A lone arginine stands out among the acidic, polar and hydrophobic side chains of a helical site on the target, a hemerythrin domain-containing protein from Betaproteobacteria. The binder is an antibody Fv, with VH and VL each numbered sequentially rather than by an antibody scheme. All structures here are computer models, and every binding effect is predicted from them, not measured.

Target sequence: MRPLLQPVAPSIDDPIELLQACHDKVRRFAGLTLRLRAHLAERGPDAEAQEAARSILRYFDMAAPLHHDDEDRDLFPALRSLAQPELTNCIDELQAQHESLGHLWQALRPWLSATAEGQACPPPAEVDEFAVAYPAHAAREEAEIYPAAAQLSAAQLRQISDAMVRRRTPD

Starting design: VH: QVQLVQSGAEVKKPGASVKVSCKAFGYVFIFPLIHWVRQAPGQGLEWVGWIHPLYGETKYAQKFQGRVTMTRDTSISTAYMELSRLRSDDTAVYYCARGPLKKASARLDVWGQGTMVTVSS VL: DIQMTQSPSSVSASVGDRVTIACRASQDVSNNLNWYQQRPGKAPQLLIYAVKYWKSGVPSRFSGSGSGTDFTLTINSLQPEDFATYYCQQMYESPYTFGGGTKLEIK

Co-folded model of the target and the binder:
């Protein structure tokens, strides 16, 4: 019997399930920014705060950009090919929001980096906007965009899934 | 419920300034633009400008450049328009309106109730 | 600036009539043409954007058409609540200019 020599990629029958799983993490880590701020005000940047800051940084520095690329490079182009004007308008708005959310993240990042190193740093005012805007963005994608994936062909869905896997596979 | 709620009517003398507020409810304030449009009594609609609430970036119609200033406070989801050196032909109802960022879907989809500004000596 | 010309400036019609309102731009606006309804004493409300697409909740008796510089709003089977002033607007380039309005009155 031969041992597995490489990690087994997650089995995803539907790329929308993977995208929605990322949104669960978006909600969790966006909410964690608020809990971290409250924790810091009471207890300072102790070990629990440092680990929370590192996990938030890891998600939004690394995983969130991949999720953004999954949508912008693969899902949204496929959905635009349906040539439905209201869907296309919604996609345009949500893509513009990716830029706005990136701006908010850059405002939070120095605070989280300092916290991860055990340094006291005042939280930026943008924490409140980030914690509200990111989940609202995700919810709108789930309500107005992802259901349209039912109109894509099996071949289109497979192309999206393959691109998502390839994007995360080391060279 | 998505809505825009504006401050109350103002009466001003020529040469004064007025600042109108527009508070947003029911949506994420920083994502769309806020536009300002005015309507003189018995007249049509005239676009004044927009503000991007996240960045604070503005664009004004050339007619108002140098007299209008648009600002916002994201902590209370409120946009402001200030018009200075008022003259009698600035008498109008001033509306705020929400519009998407993307050019291909540009529209003013939610309007405030309007703020009457009267400029009289 | 792009000039927007509406015609007629006013129209009187009966319930059940078909009404057509024209809007002409001084240059091509790349289908960035919107229609608004303003009832007396109220703020404008979006009816149609990008020439022919309804805002959610707008009755199907309203339709938009046109391209380039010439655009039309049509109201089929006019209802009592439709008397208002109607404005076209281009949002192709700043300043985002409106037409002069068409006042629709019910006989």

Trial 1 makes the edit VH P32Y in CDR-H1. The starting design has no reliably modelled binding position, so the proline's contacts are unknown. Might the variant be expected to bind the target more poorly?

Result: No; it is predicted to bind far better, and becomes the working design. The complex now takes a definite shape, with VH Y32 just grazing target R140. So light a contact hardly explains the gain; replacing a rigid proline may also let the loop settle against the target.

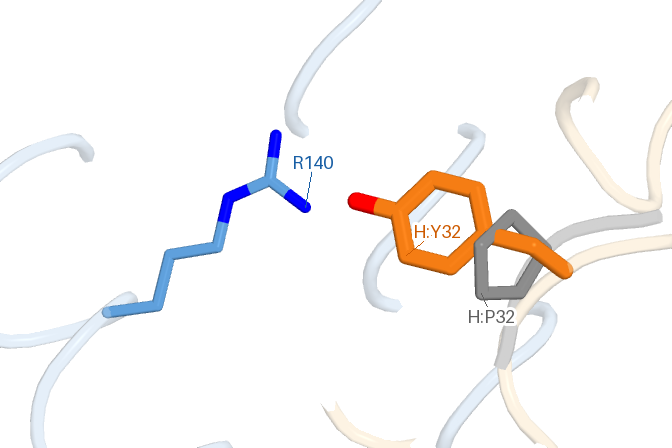
VH P32Y near target R140, with the old side chain gray, the new one orange and target residues blue. Each close-up shows one of several predicted models, with close polar atoms joined by dashes; the text goes by what most predictions agree on, which may be fewer bonds.

Trial 2 pairs VH F31L with VL Y53V. In CDR-H1, F31 nestles among target Q97, S100, L101 and A133, while Y53 in CDR-L2 rests on target P85. What is the expected effect on binding?

Result: Binding is expected to diminish greatly, and both edits are dropped. The variant cannot be placed reliably on the target. Both aromatic rings give way to smaller side chains, which probably costs packing, but the blame cannot be divided.

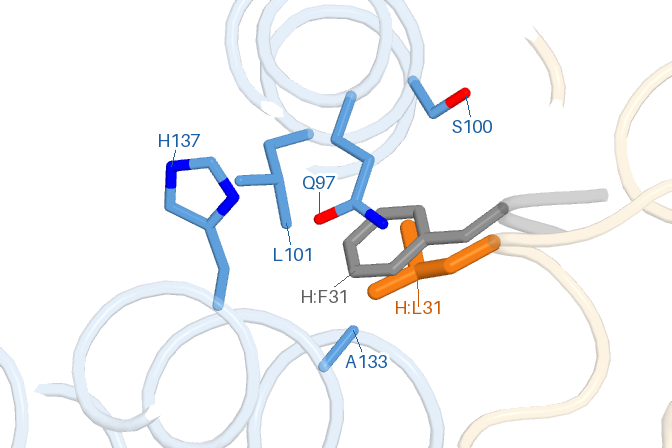
VH F31L beside target Q97, S100, L101, A133 and H137.

Trial 3 combines VH L101I with VL Y49F. The CDR-H3 leucine lies against target A96, and the framework tyrosine brushes target N89. After these edits, does the antibody bind more or less avidly?

Result: Less avidly, the prediction says, so the working design stands. Both new residues keep the old contacts, and VH K102 gains one with target D92. The contacts do not explain the loss.

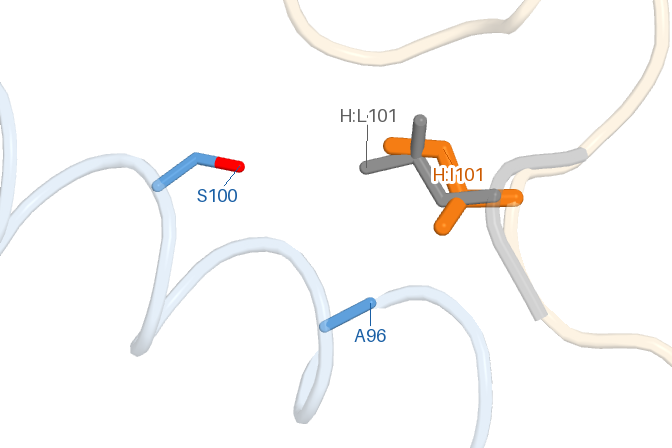
VH L101I with target A96 and S100.

Trial 4 tests VH L54A in CDR-H2, where the leucine sits against target S100, H103 and L104. Does this edit improve or worsen binding?

Result: It worsens predicted binding sharply, and the leucine stays. No dependable complex emerges. Alanine's methyl group is probably too short to cover the stretch of helix that leucine shields from water.

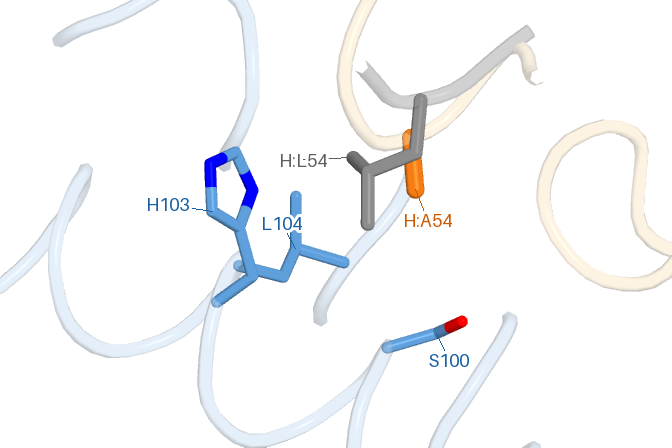
VH L54A facing target S100, H103 and L104.

Trial 5 joins VH S105N to VL W54L. The CDR-H3 serine hydrogen-bonds to target N89, and the CDR-L2 tryptophan has no lasting contact with the target. Keep or toss, as far as binding goes?

Result: Keep; predicted binding improves, and both edits enter the working design. VH N105 retains the hydrogen bond and also presses against target N89, while VL L54 skims target E86. The larger amide may fit its partner more closely, though either edit could be responsible.

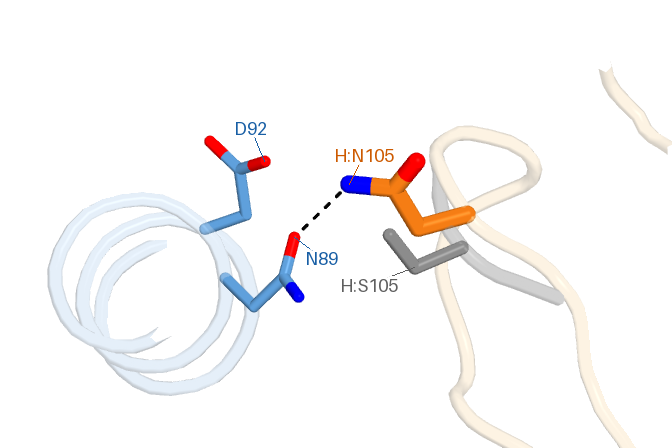
VH S105N next to target N89 and D92.

Trial 6 introduces VH V28W in CDR-H1, where the valine leans on target A133. Is the edit positive, negative or null for affinity?

Result: Strongly negative, by prediction, so the valine is retained. The antibody no longer finds a convincing position on the target. A bulky indole probably cannot fit where the compact valine meets the helix.

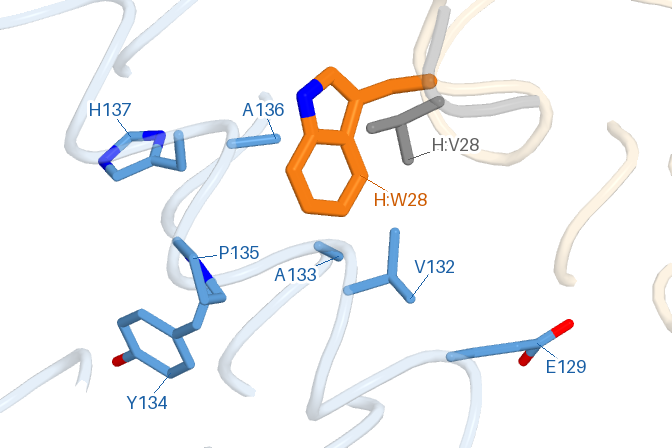
VH V28W laid onto the earlier design's pose, near target E129 and V132 through H137.

Trial 7 makes the edits VH I30F and VL Y53I. The CDR-H1 isoleucine touches target L104, and the tyrosine lies on target P85. Might this variant be expected to bind more poorly?

Result: Yes, far poorer binding is expected, and neither edit is kept. The modelled placement is too uncertain to give contacts. Phenylalanine may crowd target L104, or isoleucine may be a poor substitute for a ring lying against proline; the pair does not tell us which.

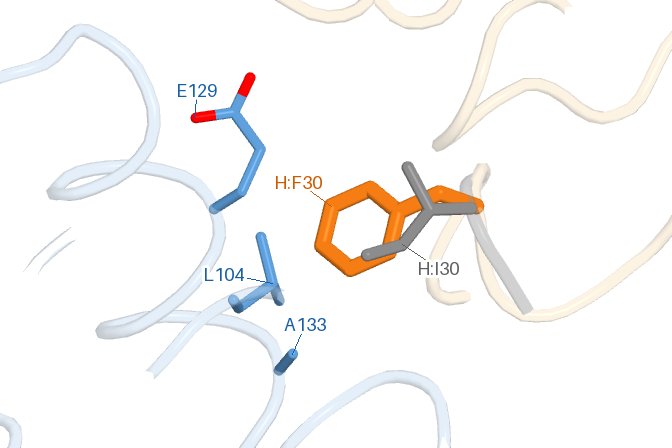
VH I30F with target L104, E129 and A133.

Trial 8 tries VH Y55W in CDR-H2, where the tyrosine rests against target H103. In short, what should this do to binding?

Result: It is expected to diminish binding greatly, and the working design is unchanged. Tryptophan still meets target H103 and reaches target E99 too, so lost contact is not the explanation. Its bulk may be awkward here, perhaps disturbing the loop or crowding the glutamate's charge.

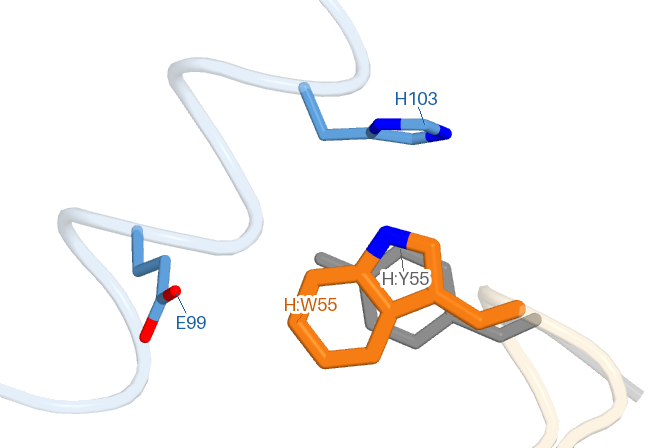
VH Y55W alongside target E99 and H103.

Trial 9 couples VH Y55K with VL K55Q. The VH tyrosine contacts target H103, whereas the VL lysine, in CDR-L2, has no consistent partner on the target. Does the antibody now bind more or less avidly?

Result: Apparently neither; predicted binding is about the same, and the edits are not adopted. Neither new side chain holds a contact with the target. Unless the edits offset each other, the tyrosine's contact with target H103 seems to bring little net benefit.

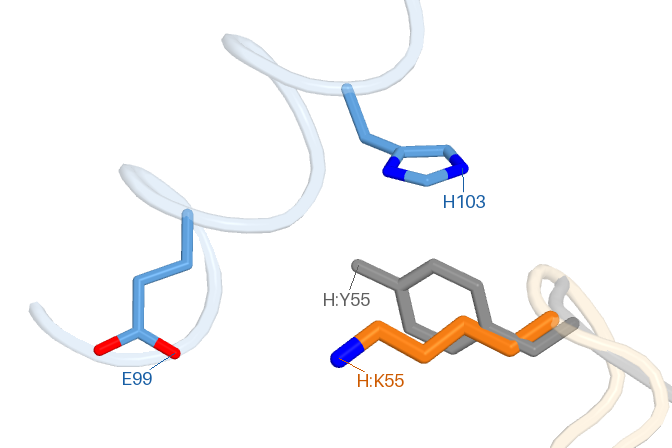
VH Y55K shown with target E99 and H103.

Trial 10 brings together VH F31E and VL Y53G. In the working design, the phenylalanine is surrounded by target Q97, S100, L101, A133 and H137, and the tyrosine covers target P85. Do these edits improve or worsen binding?

Result: They worsen predicted binding severely and are discarded. No trustworthy arrangement of the complex remains. Burying a carboxylate in place of a phenyl ring is probably costly, and glycine leaves no side chain to meet the proline. Either could be enough.

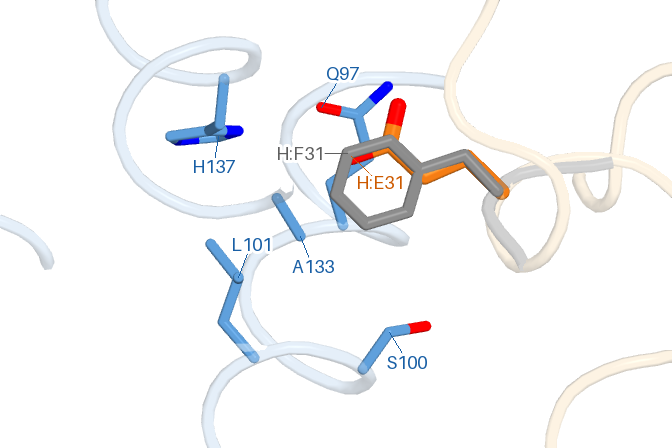
VH F31E laid onto the earlier design's pose, among target Q97, S100, L101, A133 and H137.

Trial 11 applies VH Y55L to the tyrosine that lies against target H103. Judged on binding, is it one to keep or toss?

Result: Keep; computed binding improves, and the edit joins the working design. VH L55 packs against target H103, which VH L54 stops touching, and framework residue VH T74 comes into contact with target E129. A medium-sized hydrophobic side chain may let the antibody seat itself better than the larger rings do, while holding a contact that lysine lacks.

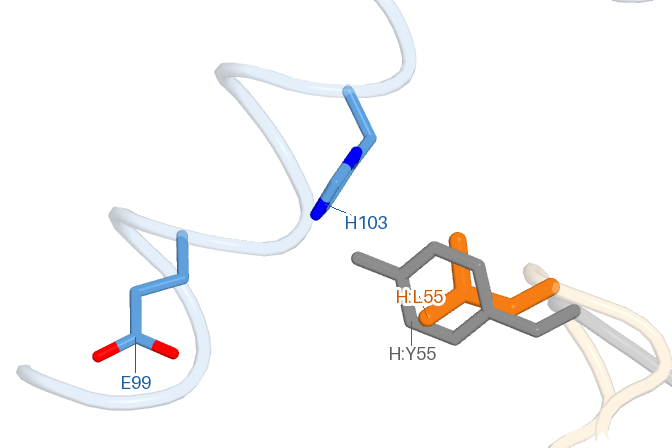
VH Y55L beside target E99 and H103.

Trial 12 makes the edit VH A106L in CDR-H3, where the alanine has no regular contact with the target. How does it rate for affinity: positive, negative or null?

Result: Null, most likely; the prediction is about the same, and the alanine stays. Leucine does not engage the target either, so its extra hydrophobic surface presumably has nothing to work against.

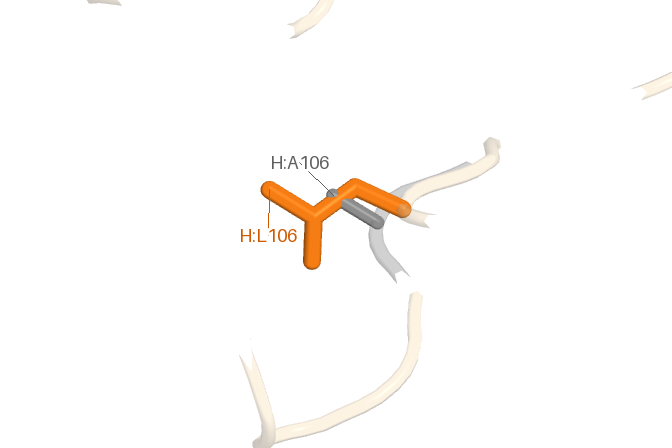
VH A106L, with no target residue close enough to be drawn.

Trial 13 combines VH V28W with VL Y49R. The valine touches target A133, and the tyrosine now both hydrogen-bonds to target N89 and packs against it. Should we expect poorer binding?

Result: Yes, much poorer binding is predicted, and both edits are left behind. The antibody's position becomes uncertain. VH V28W does comparable harm alone in trial 6, so this outcome says little about the arginine.

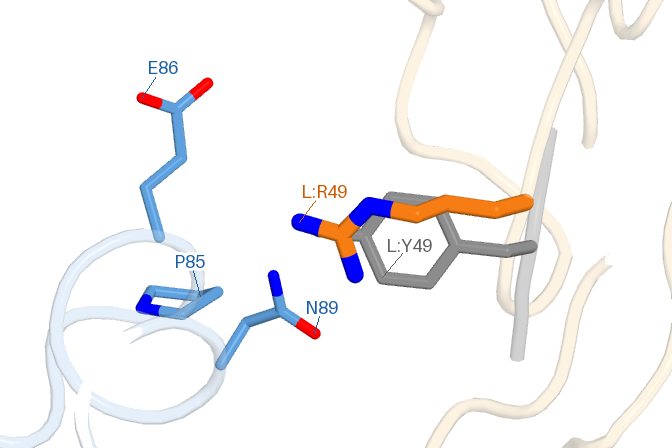
VL Y49R near target P85, E86 and N89.

Trial 14 tests VH F31N, replacing the ring that lies among target Q97, S100, L101, A133 and H137. What effect on binding is expected?

Result: A large loss is expected, and the phenylalanine remains. The variant has no well-defined place on the target, and here a single edit is responsible. Small, polar asparagine probably cannot fill the space between the helices. A need for the ring would also fit the paired trials with leucine and glutamate.

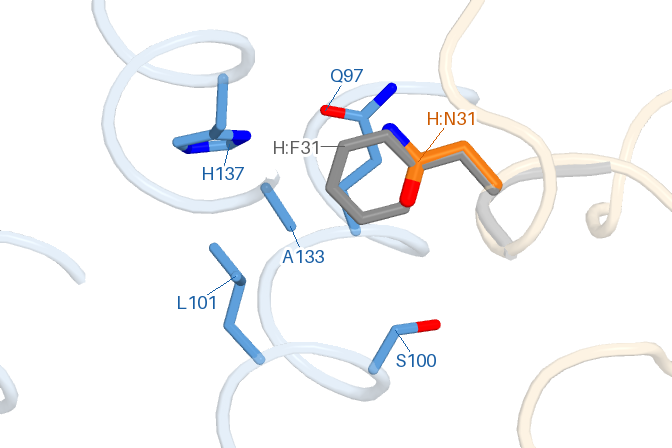
VH F31N laid onto the earlier design's pose, with target Q97, S100, L101, A133 and H137.

Trial 15 introduces VH L101N, where the leucine sits on target A96. After this edit, is binding more or less avid?

Result: Less avid in the model, so the edit is rejected. Asparagine makes only glancing contact with target A96 and S100, and its amide is probably a poor partner for alanine's methyl group. Side-chain shape may matter too, given trial 3, although isoleucine comes with a second edit there.

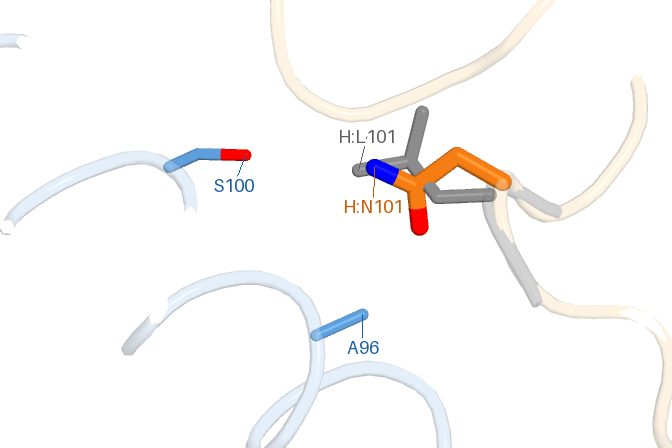
VH L101N facing target A96 and S100.

The best design overall is the one from trial 11, carrying VH P32Y, Y55L and S105N together with VL W54L. It is predicted to bind far better than the start, and its interface is modelled with moderate confidence.

Final design: VH: QVQLVQSGAEVKKPGASVKVSCKAFGYVFIFYLIHWVRQAPGQGLEWVGWIHPLLGETKYAQKFQGRVTMTRDTSISTAYMELSRLRSDDTAVYYCARGPLKKANARLDVWGQGTMVTVSS VL: DIQMTQSPSSVSASVGDRVTIACRASQDVSNNLNWYQQRPGKAPQLLIYAVKYLKSGVPSRFSGSGSGTDFTLTINSLQPEDFATYYCQQMYESPYTFGGGTKLEIK

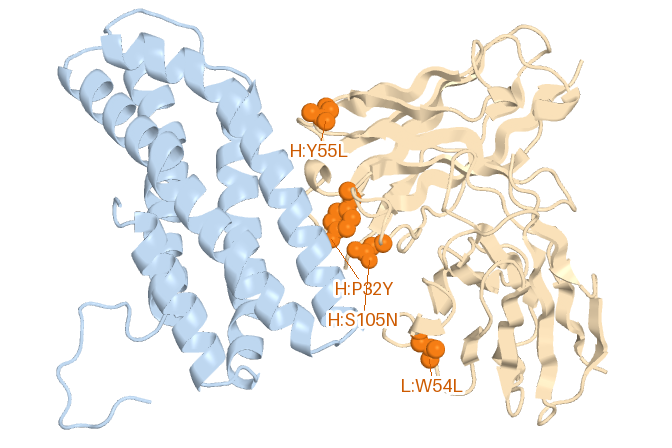
The whole final complex, with the target pale blue, the binder pale orange and the side chains that differ from the start as orange spheres.

For this target, the predictions favor closely fitted hydrophobic side chains. VH 31 wants an aromatic ring among target Q97, S100, L101, A133 and H137, and VH 28 a compact valine against target A133. Leucine suits VH 54 on target S100 and L104, VH 55 on target H103, and VH 101 on target A96. VH I30 on target L104 and VL Y53 on target P85 look worth preserving, though they are tested only in paired edits.

Polar contacts complete the modelled interface. Tyrosine is strongly favored over proline at VH 32, and in the final design it hydrogen-bonds to target E93 and R140. VL Y49 hydrogen-bonds to target N89, with VH N105 packed against the same residue. Among positions never edited, VH T74 hydrogen-bonds to target E129, and VH K102 and R107 form salt bridges with target E99 and E93, respectively.

The predictions argue against tryptophan at VH 28 or 55, alanine at VH 54, and polar replacements at VH 31 or 101. They favor a side chain that matches its patch of helix in size and character over one that simply touches more of it.